The target is a bacterial NUDIX domain-containing protein, from a family best known for hydrolysing nucleoside diphosphate derivatives.

Target sequence: MSEWIRRLRSQIGSELIFVNSAGGWIEDDHGRVLLQRRTRDCEVWGFPGGVMELGEAAHETAVRELREETGLEVDPISLIGIYTKYFQTLENGDQCQCVAFMFRMRIVGGALTVDNEETFELQFFDKDAMPPLYSEQHRQIALDALSGTGPYFR

Starting minibinder: SELSEKKEEIEKAAKALGKLMLRLEIKPSESNLKSVFSRGKNKEEAEIYAEVLEEVFFEDDDEEKVGVTREEFREIVEEILEEY

Computed backbone of the complex, before any changes:
């Protein structure tokens, strides 16, 4: 949980709030897409990314989070879309309406590294053989990224 | 010919995308189909996507798995194609 959201929650509790996040669609040299699995007990996957910090633009969040979660250095190429009407209830009961910015990314450095704190597994998948994705939001992102036009607003 | 080869490429892409939508349980809503059809440069190419997707989605006659009936799918496609 980001520090500024923690402060907000100390004042308002678990009420529904907007939470802004950003992530990336990263392809390797073979056109495979990077997915992450956050817990060992879940066989579902999602795109890497995380919550925006105050003072960041969304693409800066995506670059930072991808570095932290995957070890890869990436440059944003374009916006895939914005995803603004998806809801989560966190493990502690906090309610969020997600406002997510998803970017196509180019790998410019780094090496794929699993950090067992937030990411249990990282893997590149063929686009036509992706595993189950954990949410309707991530399923929508996958379709939008593969549809070829954009950016999308959802 | 070059046109015949392009049609085959579009048909292959549409088939792969349709199978992926079924695998990921992505409903062929109007919004989603508009996104898919936008891969075509014109109405003719969008029609190829629509024709192939219908075949893929309803091959097993399992409308509950698809999330729409064949008739609903055709109505959505008709609405989208009228905008071309």
């Amino acid at each position: 949980m980001s520090e500024w959201i923690r402060r907000l929650r100390s004042q308002i509790g678990s009420e529904l709030i907007f939470v802004n996040s950003a992530g990336g669609w990263i392809e390797d040299d073979h056109g495979r897409v990077l997915l992450q699995r956050r817990t060992r007990d879940c066989e579902v996957w999602g795109f890497p990314g995380g919550v925006m910090e105050l003072g960041e633009a969304a693409h800066e969040t995506a670059v930072r989070e991808l570095r932290e979660e995957t070890g890869l250095e990436v440059d944003p190429i374009s916006l895939i879309g914005i995803y603004t009407k998806y809801f989560q209830t966190l493990e502690n009961g906090d309610q969020c309406q997600c406002v997510a910015f998803m970017f196509r990314m180019r790998i410019v450095g780094g090496a794929l590294t699993v950090d067992n704190e937030e990411t249990f597994e990282l893997q590149f998948f063929d686009k036509d053989a992706m595993p189950p994705l954990y949410s309707e939001q991530h399923r929508q992102i996958a379709l939008d990224a593969l549809s070829g036009t954009g950016p999308y607003f959802r | 010919s070059e046109l015949s080869e392009k049609k085959e490429e579009i048909e292959k892409a549409a088939k792969a995308l349709g199978k992926l939508m079924l695998r990921l349980e992505i409903k062929p809503s109007e919004s989603n189909l508009k996104s898919v059809f936008s891969r075509g440069k014109n109405k003719e190419e969008a029609e190829i996507y629509a024709e192939v997707l219908e075949e893929v989605f309803f091959e097993d006659d399992d409308e509950e798995k698809v999330g729409v009936t064949r008739e609903e799918f055709r109505e959505i496609v008709e609405e989208i194609l009228e905008e071309y």

The site spans a target loop from Lys127 to Leu133, a helix carrying Arg139, Gln140, Leu143, Leu146 and Ser147, and a tail with Thr149, Tyr152 and Arg154. The binder faced it with two helices and their connecting loop. It is 84 residues long, so all higher residue numbers belong to the target. Every structure here was computed, as was every gain or loss in binding; nothing was measured.

## Trial 1

The binder first received Ser31→Arg + Asn32→His. Ser31 had hydrogen-bonded to Arg154, while Asn32 bonded to Gln140 and rested on Leu143. The variant greatly underperformed the starting design in silico and had no reliable docked structure. Charge repulsion from Arg154 or loss of the Gln140 bond could be responsible.

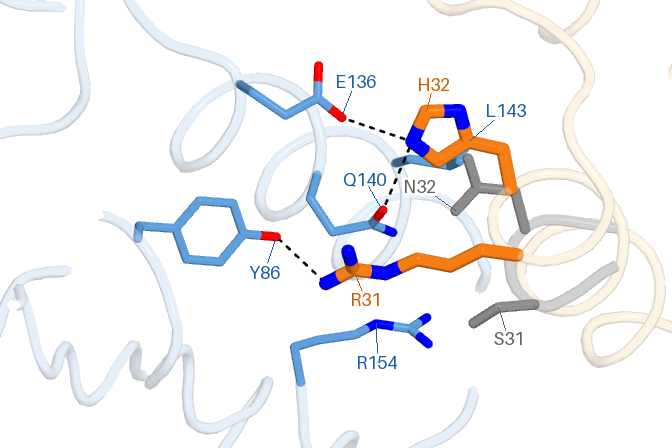
Ser31→Arg + Asn32→His near Gln140, Leu143 and Arg154, with old side chains gray, new ones orange and target residues blue. Dashes in these pictures mark polar contacts in a single prediction; the text goes by what most predictions agree on, which may be fewer bonds.

## Trial 2

Ser35→Ala + Ser38→Asp changed two second-helix serines, the first touching Tyr152 and bonding to Arg154, the second bonding to Thr149. This pair outperformed the start in silico and became the working design. Ala35 kept Tyr152 and gained a backbone-to-backbone bond with Gly148, while Asp38 bonded to both the side chain and backbone of Thr149. A closer fit along the tail may have outweighed losing both bonds to Arg154 and Leu24's packing on Leu133.

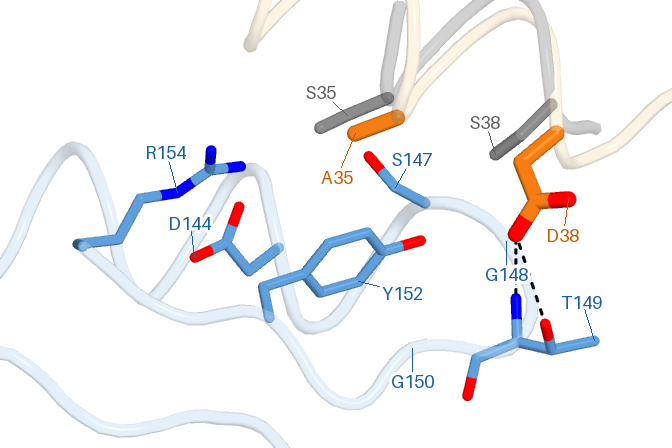
Ser35→Ala + Ser38→Asp beside Gly148, Thr149, Tyr152 and Arg154.

## Trial 3

Next came Val36→Tyr + Arg39→Lys. Val36 only grazed Leu143 and Ser147; Arg39 bonded to the Leu146 backbone and lay against Ser147. In silico, the pair underperformed the working design by a wide margin and could not be placed dependably. Lysine preserves the charge, so tyrosine's bulk was the likelier difficulty.

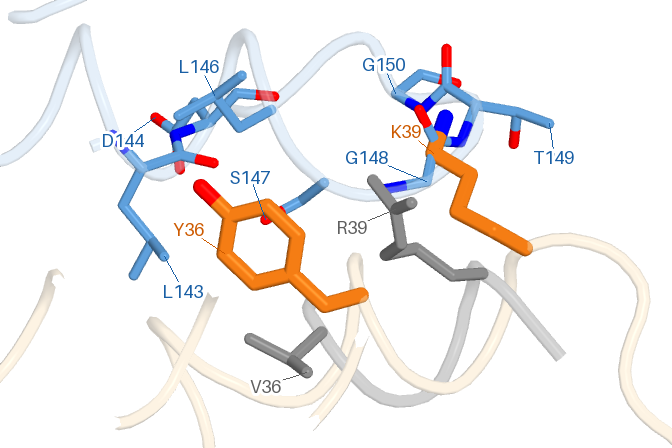
Val36→Tyr + Arg39→Lys, overlaid on the earlier design's pose, near Leu143, Leu146 and Ser147.

## Trial 4

Ala13→Asp + Val36→Tyr combined a position with no steady target contact and the lightly engaged valine. The result underperformed in silico. Tyr36 packed on Leu143, Leu146 and Ser147 and made backbone-directed hydrogen bonds, but the Asn32–Gln140 and Ala35–Gly148 bonds disappeared. The ring may have won its contacts by displacing its neighbours.

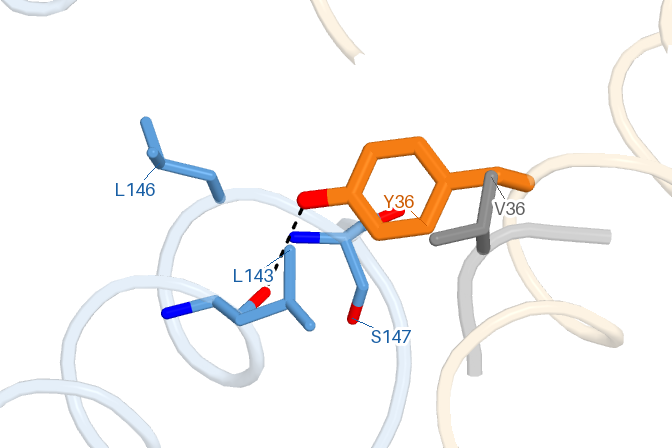
Val36→Tyr against Leu143, Leu146 and Ser147.

## Trial 5

In Ile26→Met + Val36→Tyr, the same tyrosine accompanied a change to the loop isoleucine that packed on Arg139 and Leu143. The variant underperformed badly in silico, with no clear binding mode. Tyr36 was again suspect, although flexible methionine may also have fitted less snugly.

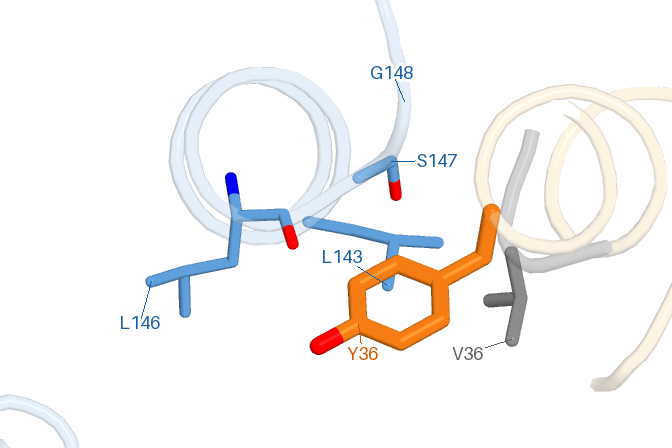
Val36→Tyr, overlaid on the earlier design's pose, near Leu143 and Ser147.

## Trial 6

Ala35→Ile + Arg39→Lys altered the residues meeting Gly148 and Tyr152, and Leu146 and Ser147, respectively. The design underperformed sharply in silico, and its placement was uncertain. Branched isoleucine plausibly needed more room than the close backbone approach at position 35 allowed.

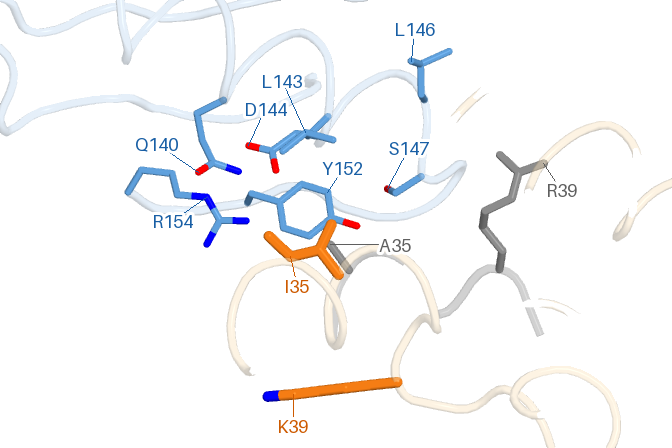
Ala35→Ile + Arg39→Lys near Leu146, Ser147 and Tyr152.

## Trial 7

Leu17→Tyr + Arg23→Lys acted on the first helix. Leu17 brushed Leu143 and Leu146, while Arg23 bonded to the backbones of Asp128 and Met130. This variant greatly underperformed in silico, leaving no trustworthy complex. Lysine bridges two carbonyls less readily than arginine, and tyrosine may have crowded the leucines.

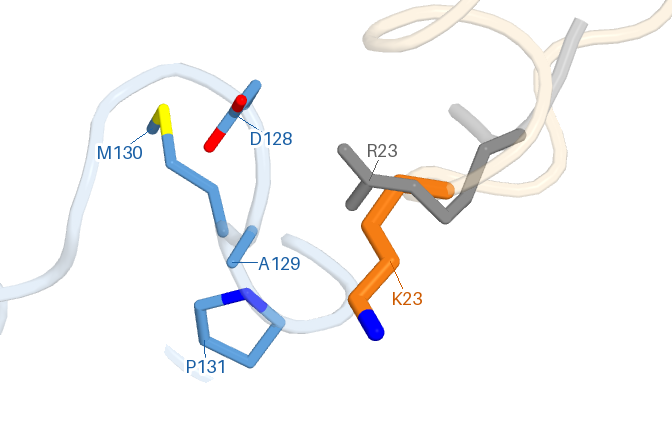
Arg23→Lys beside Asp128, Ala129 and Met130.

## Trial 8

Glu25→Asn + Arg39→His replaced a loop glutamate that skimmed Arg139 and the arginine bonded to Leu146. In silico it underperformed heavily, and no orientation was convincing. Shorter, mostly neutral histidine may not have reached the Leu146 backbone, and removing Glu25 may have cost attraction to Arg139.

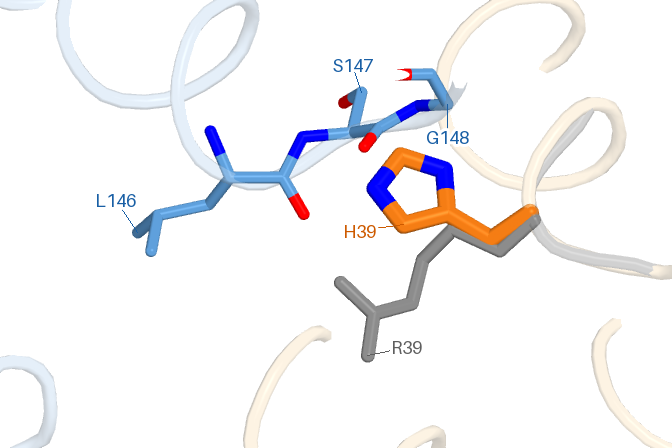
Arg39→His, overlaid on the earlier design's pose, near Leu146 and Ser147.

## Trial 9

Ala13→Asp + Arg39→Lys again changed the non-contacting alanine and the arginine at Leu146 and Ser147. Together they outperformed the working design in silico, and both were carried forward. Lys39 reproduced arginine's contacts, Asp13 made no steady ones, and Asp38 lost a bond to Thr149, so the contacts did not explain the gain. The result did suggest that the accompanying mutations, Tyr36 and Ile35, had driven the losses in trials 3, 4 and 6.

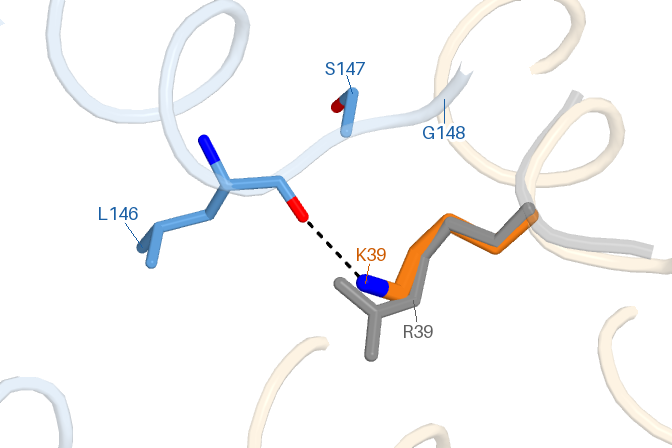
Arg39→Lys beside Leu146, Ser147 and Gly148.

## Trial 10

Asn32→Asp + Ala35→Pro changed the partners of Gln140 and Tyr152. The pair underperformed severely in silico and did not dock reliably. Proline lacks a backbone NH and tends to disrupt helices, while aspartate gives up asparagine's hydrogen-bond donor; either could have mattered.

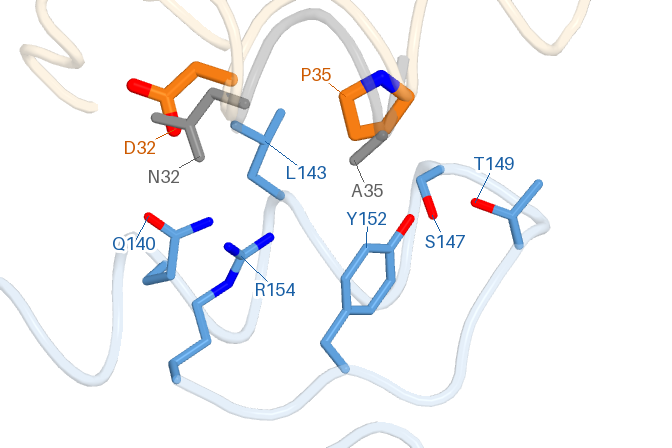
Asn32→Asp + Ala35→Pro near Gln140, Leu143 and Tyr152.

## Trial 11

Leu20→Tyr + Met21→Ile replaced side chains packed on Met130 and Leu143, respectively. The variant greatly underperformed in silico, with its position on the target unresolved. Tyrosine may have been too large, or isoleucine too short to cover Leu143.

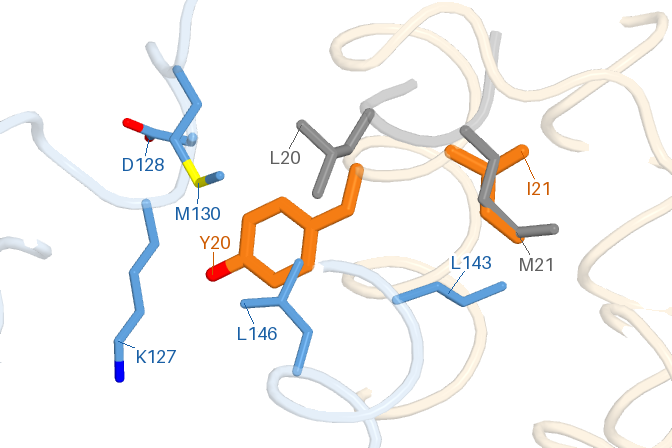
Leu20→Tyr + Met21→Ile near Asp128, Met130 and Leu143.

## Trial 12

Asp38→Gln + Lys39→Glu involved an aspartate now only brushing Gly148 and Thr149, and the lysine bonded to Leu146. It underperformed markedly in silico and gave no credible complex. Glutamate cannot donate a hydrogen bond to a backbone carbonyl, and negative charge probably suits the end of this target helix poorly.

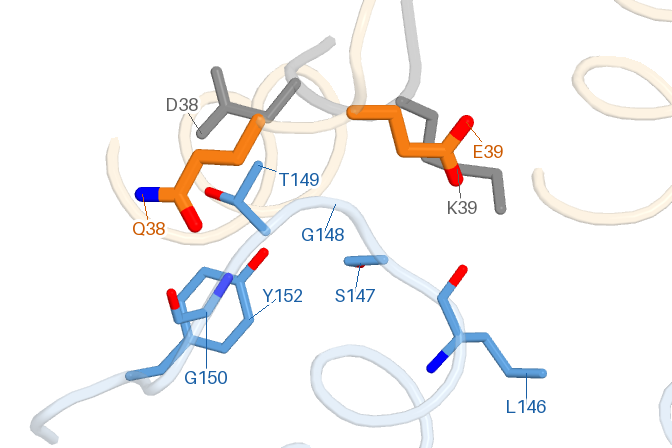
Asp38→Gln + Lys39→Glu, overlaid on the earlier design's pose, near Leu146, Ser147 and Thr149.

## Trial 13

With Leu17→Phe + Asp38→Lys, the leucine now resting on Leu146 changed along with the aspartate near Thr149. In silico, the design underperformed by a large margin. Phe17 packed on Leu143 and Leu146, and Lys38 on Thr149, but Leu20 moved from Met130 to Leu146 and Ile26 lost Arg139. The ring may have shifted the first helix, though the charge reversal could also have contributed.

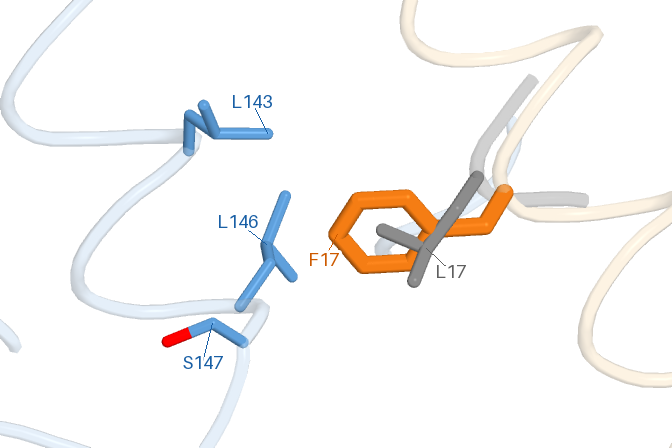
Leu17→Phe against Leu143, Leu146 and Ser147.

## Trial 14

Ile26→Val + Asn32→Asp altered two residues that lay on Leu143 and also met Arg139 and Gln140, respectively. The combination underperformed steeply in silico, without a dependable docking geometry. Less hydrophobic cover and a new charge beside Leu143 were both plausible causes.

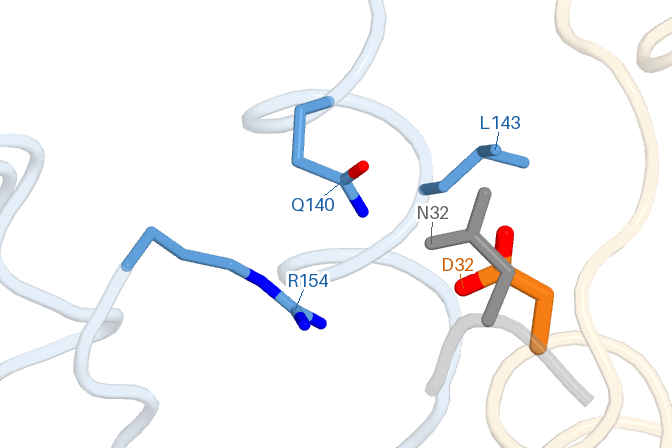
Asn32→Asp near Gln140, Leu143 and Arg154.

## Trial 15

Met21→Gly + Ala35→Asn removed a side chain packed on Leu143 and enlarged the one against Tyr152. This greatly underperformed in silico, and no binding mode stood out. Glycine probably exposed Leu143 and loosened the helix, while asparagine may have crowded the tail.

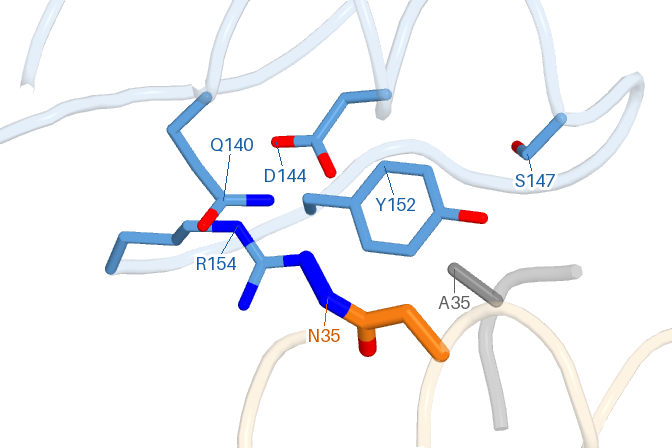
Ala35→Asn near Ser147, Tyr152 and Arg154.

## Trial 16

Leu20→Val + Leu24→Gln changed one leucine packed on Met130 and another only loosely touching the target loop and Arg139. The variant outperformed the working design in silico and replaced it. Val20 packed on Asp128 and Leu146. Gln24 bonded to the backbones of Met130, Pro131 and Leu133, packed on Pro132, Leu133 and Arg139, and bonded to Arg139 through its own backbone. An amide can satisfy exposed backbone groups as leucine cannot, which may explain the gain, although Val20's share was not isolated.

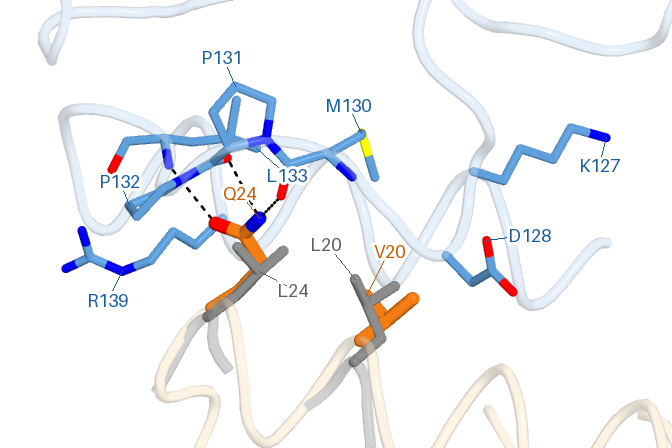
Leu20→Val + Leu24→Gln beside Asp128, Met130, Pro131, Leu133 and Arg139.

## The resulting design

The best design carried Ala13→Asp + Leu20→Val + Leu24→Gln + Ser35→Ala + Ser38→Asp + Arg39→Lys. It far outperformed the start in silico, with a confidently predicted interface.

Final sequence: SELSEKKEEIEKDAKALGKVMLRQEIKPSESNLKAVFDKGKNKEEAEIYAEVLEEVFFEDDDEEKVGVTREEFREIVEEILEEY

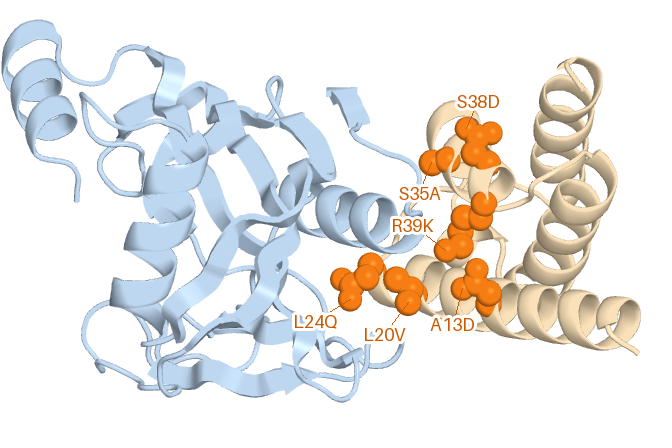
The whole final complex, with the target pale blue, the binder pale orange and side chains that differ from the start as orange spheres.

## What the target wants

The predictions favored aliphatic side chains over the target's Leu143 and Leu146, supplied by the binder's Leu17, Val20, Met21 and Ile26. Around them they favored hydrogen bonding: Gln24 to the backbone of the Met130–Leu133 loop, Asn32 to Gln140, and a long positive residue at 39, here lysine, to the Leu146 backbone. Small Ala35 suited Tyr152, with Asp38 beside Thr149 and Arg23 on Ala129, while the bonds to Arg154 appeared dispensable.

The predictions disfavored aromatic rings at 17, 20 and 36, larger residues or proline at 35, histidine or glutamate at 39, and the replacements tried at 21, 26 and 32. All mutations came in pairs, so these single-position preferences remain inferences, with the case against Tyr36 the best supported.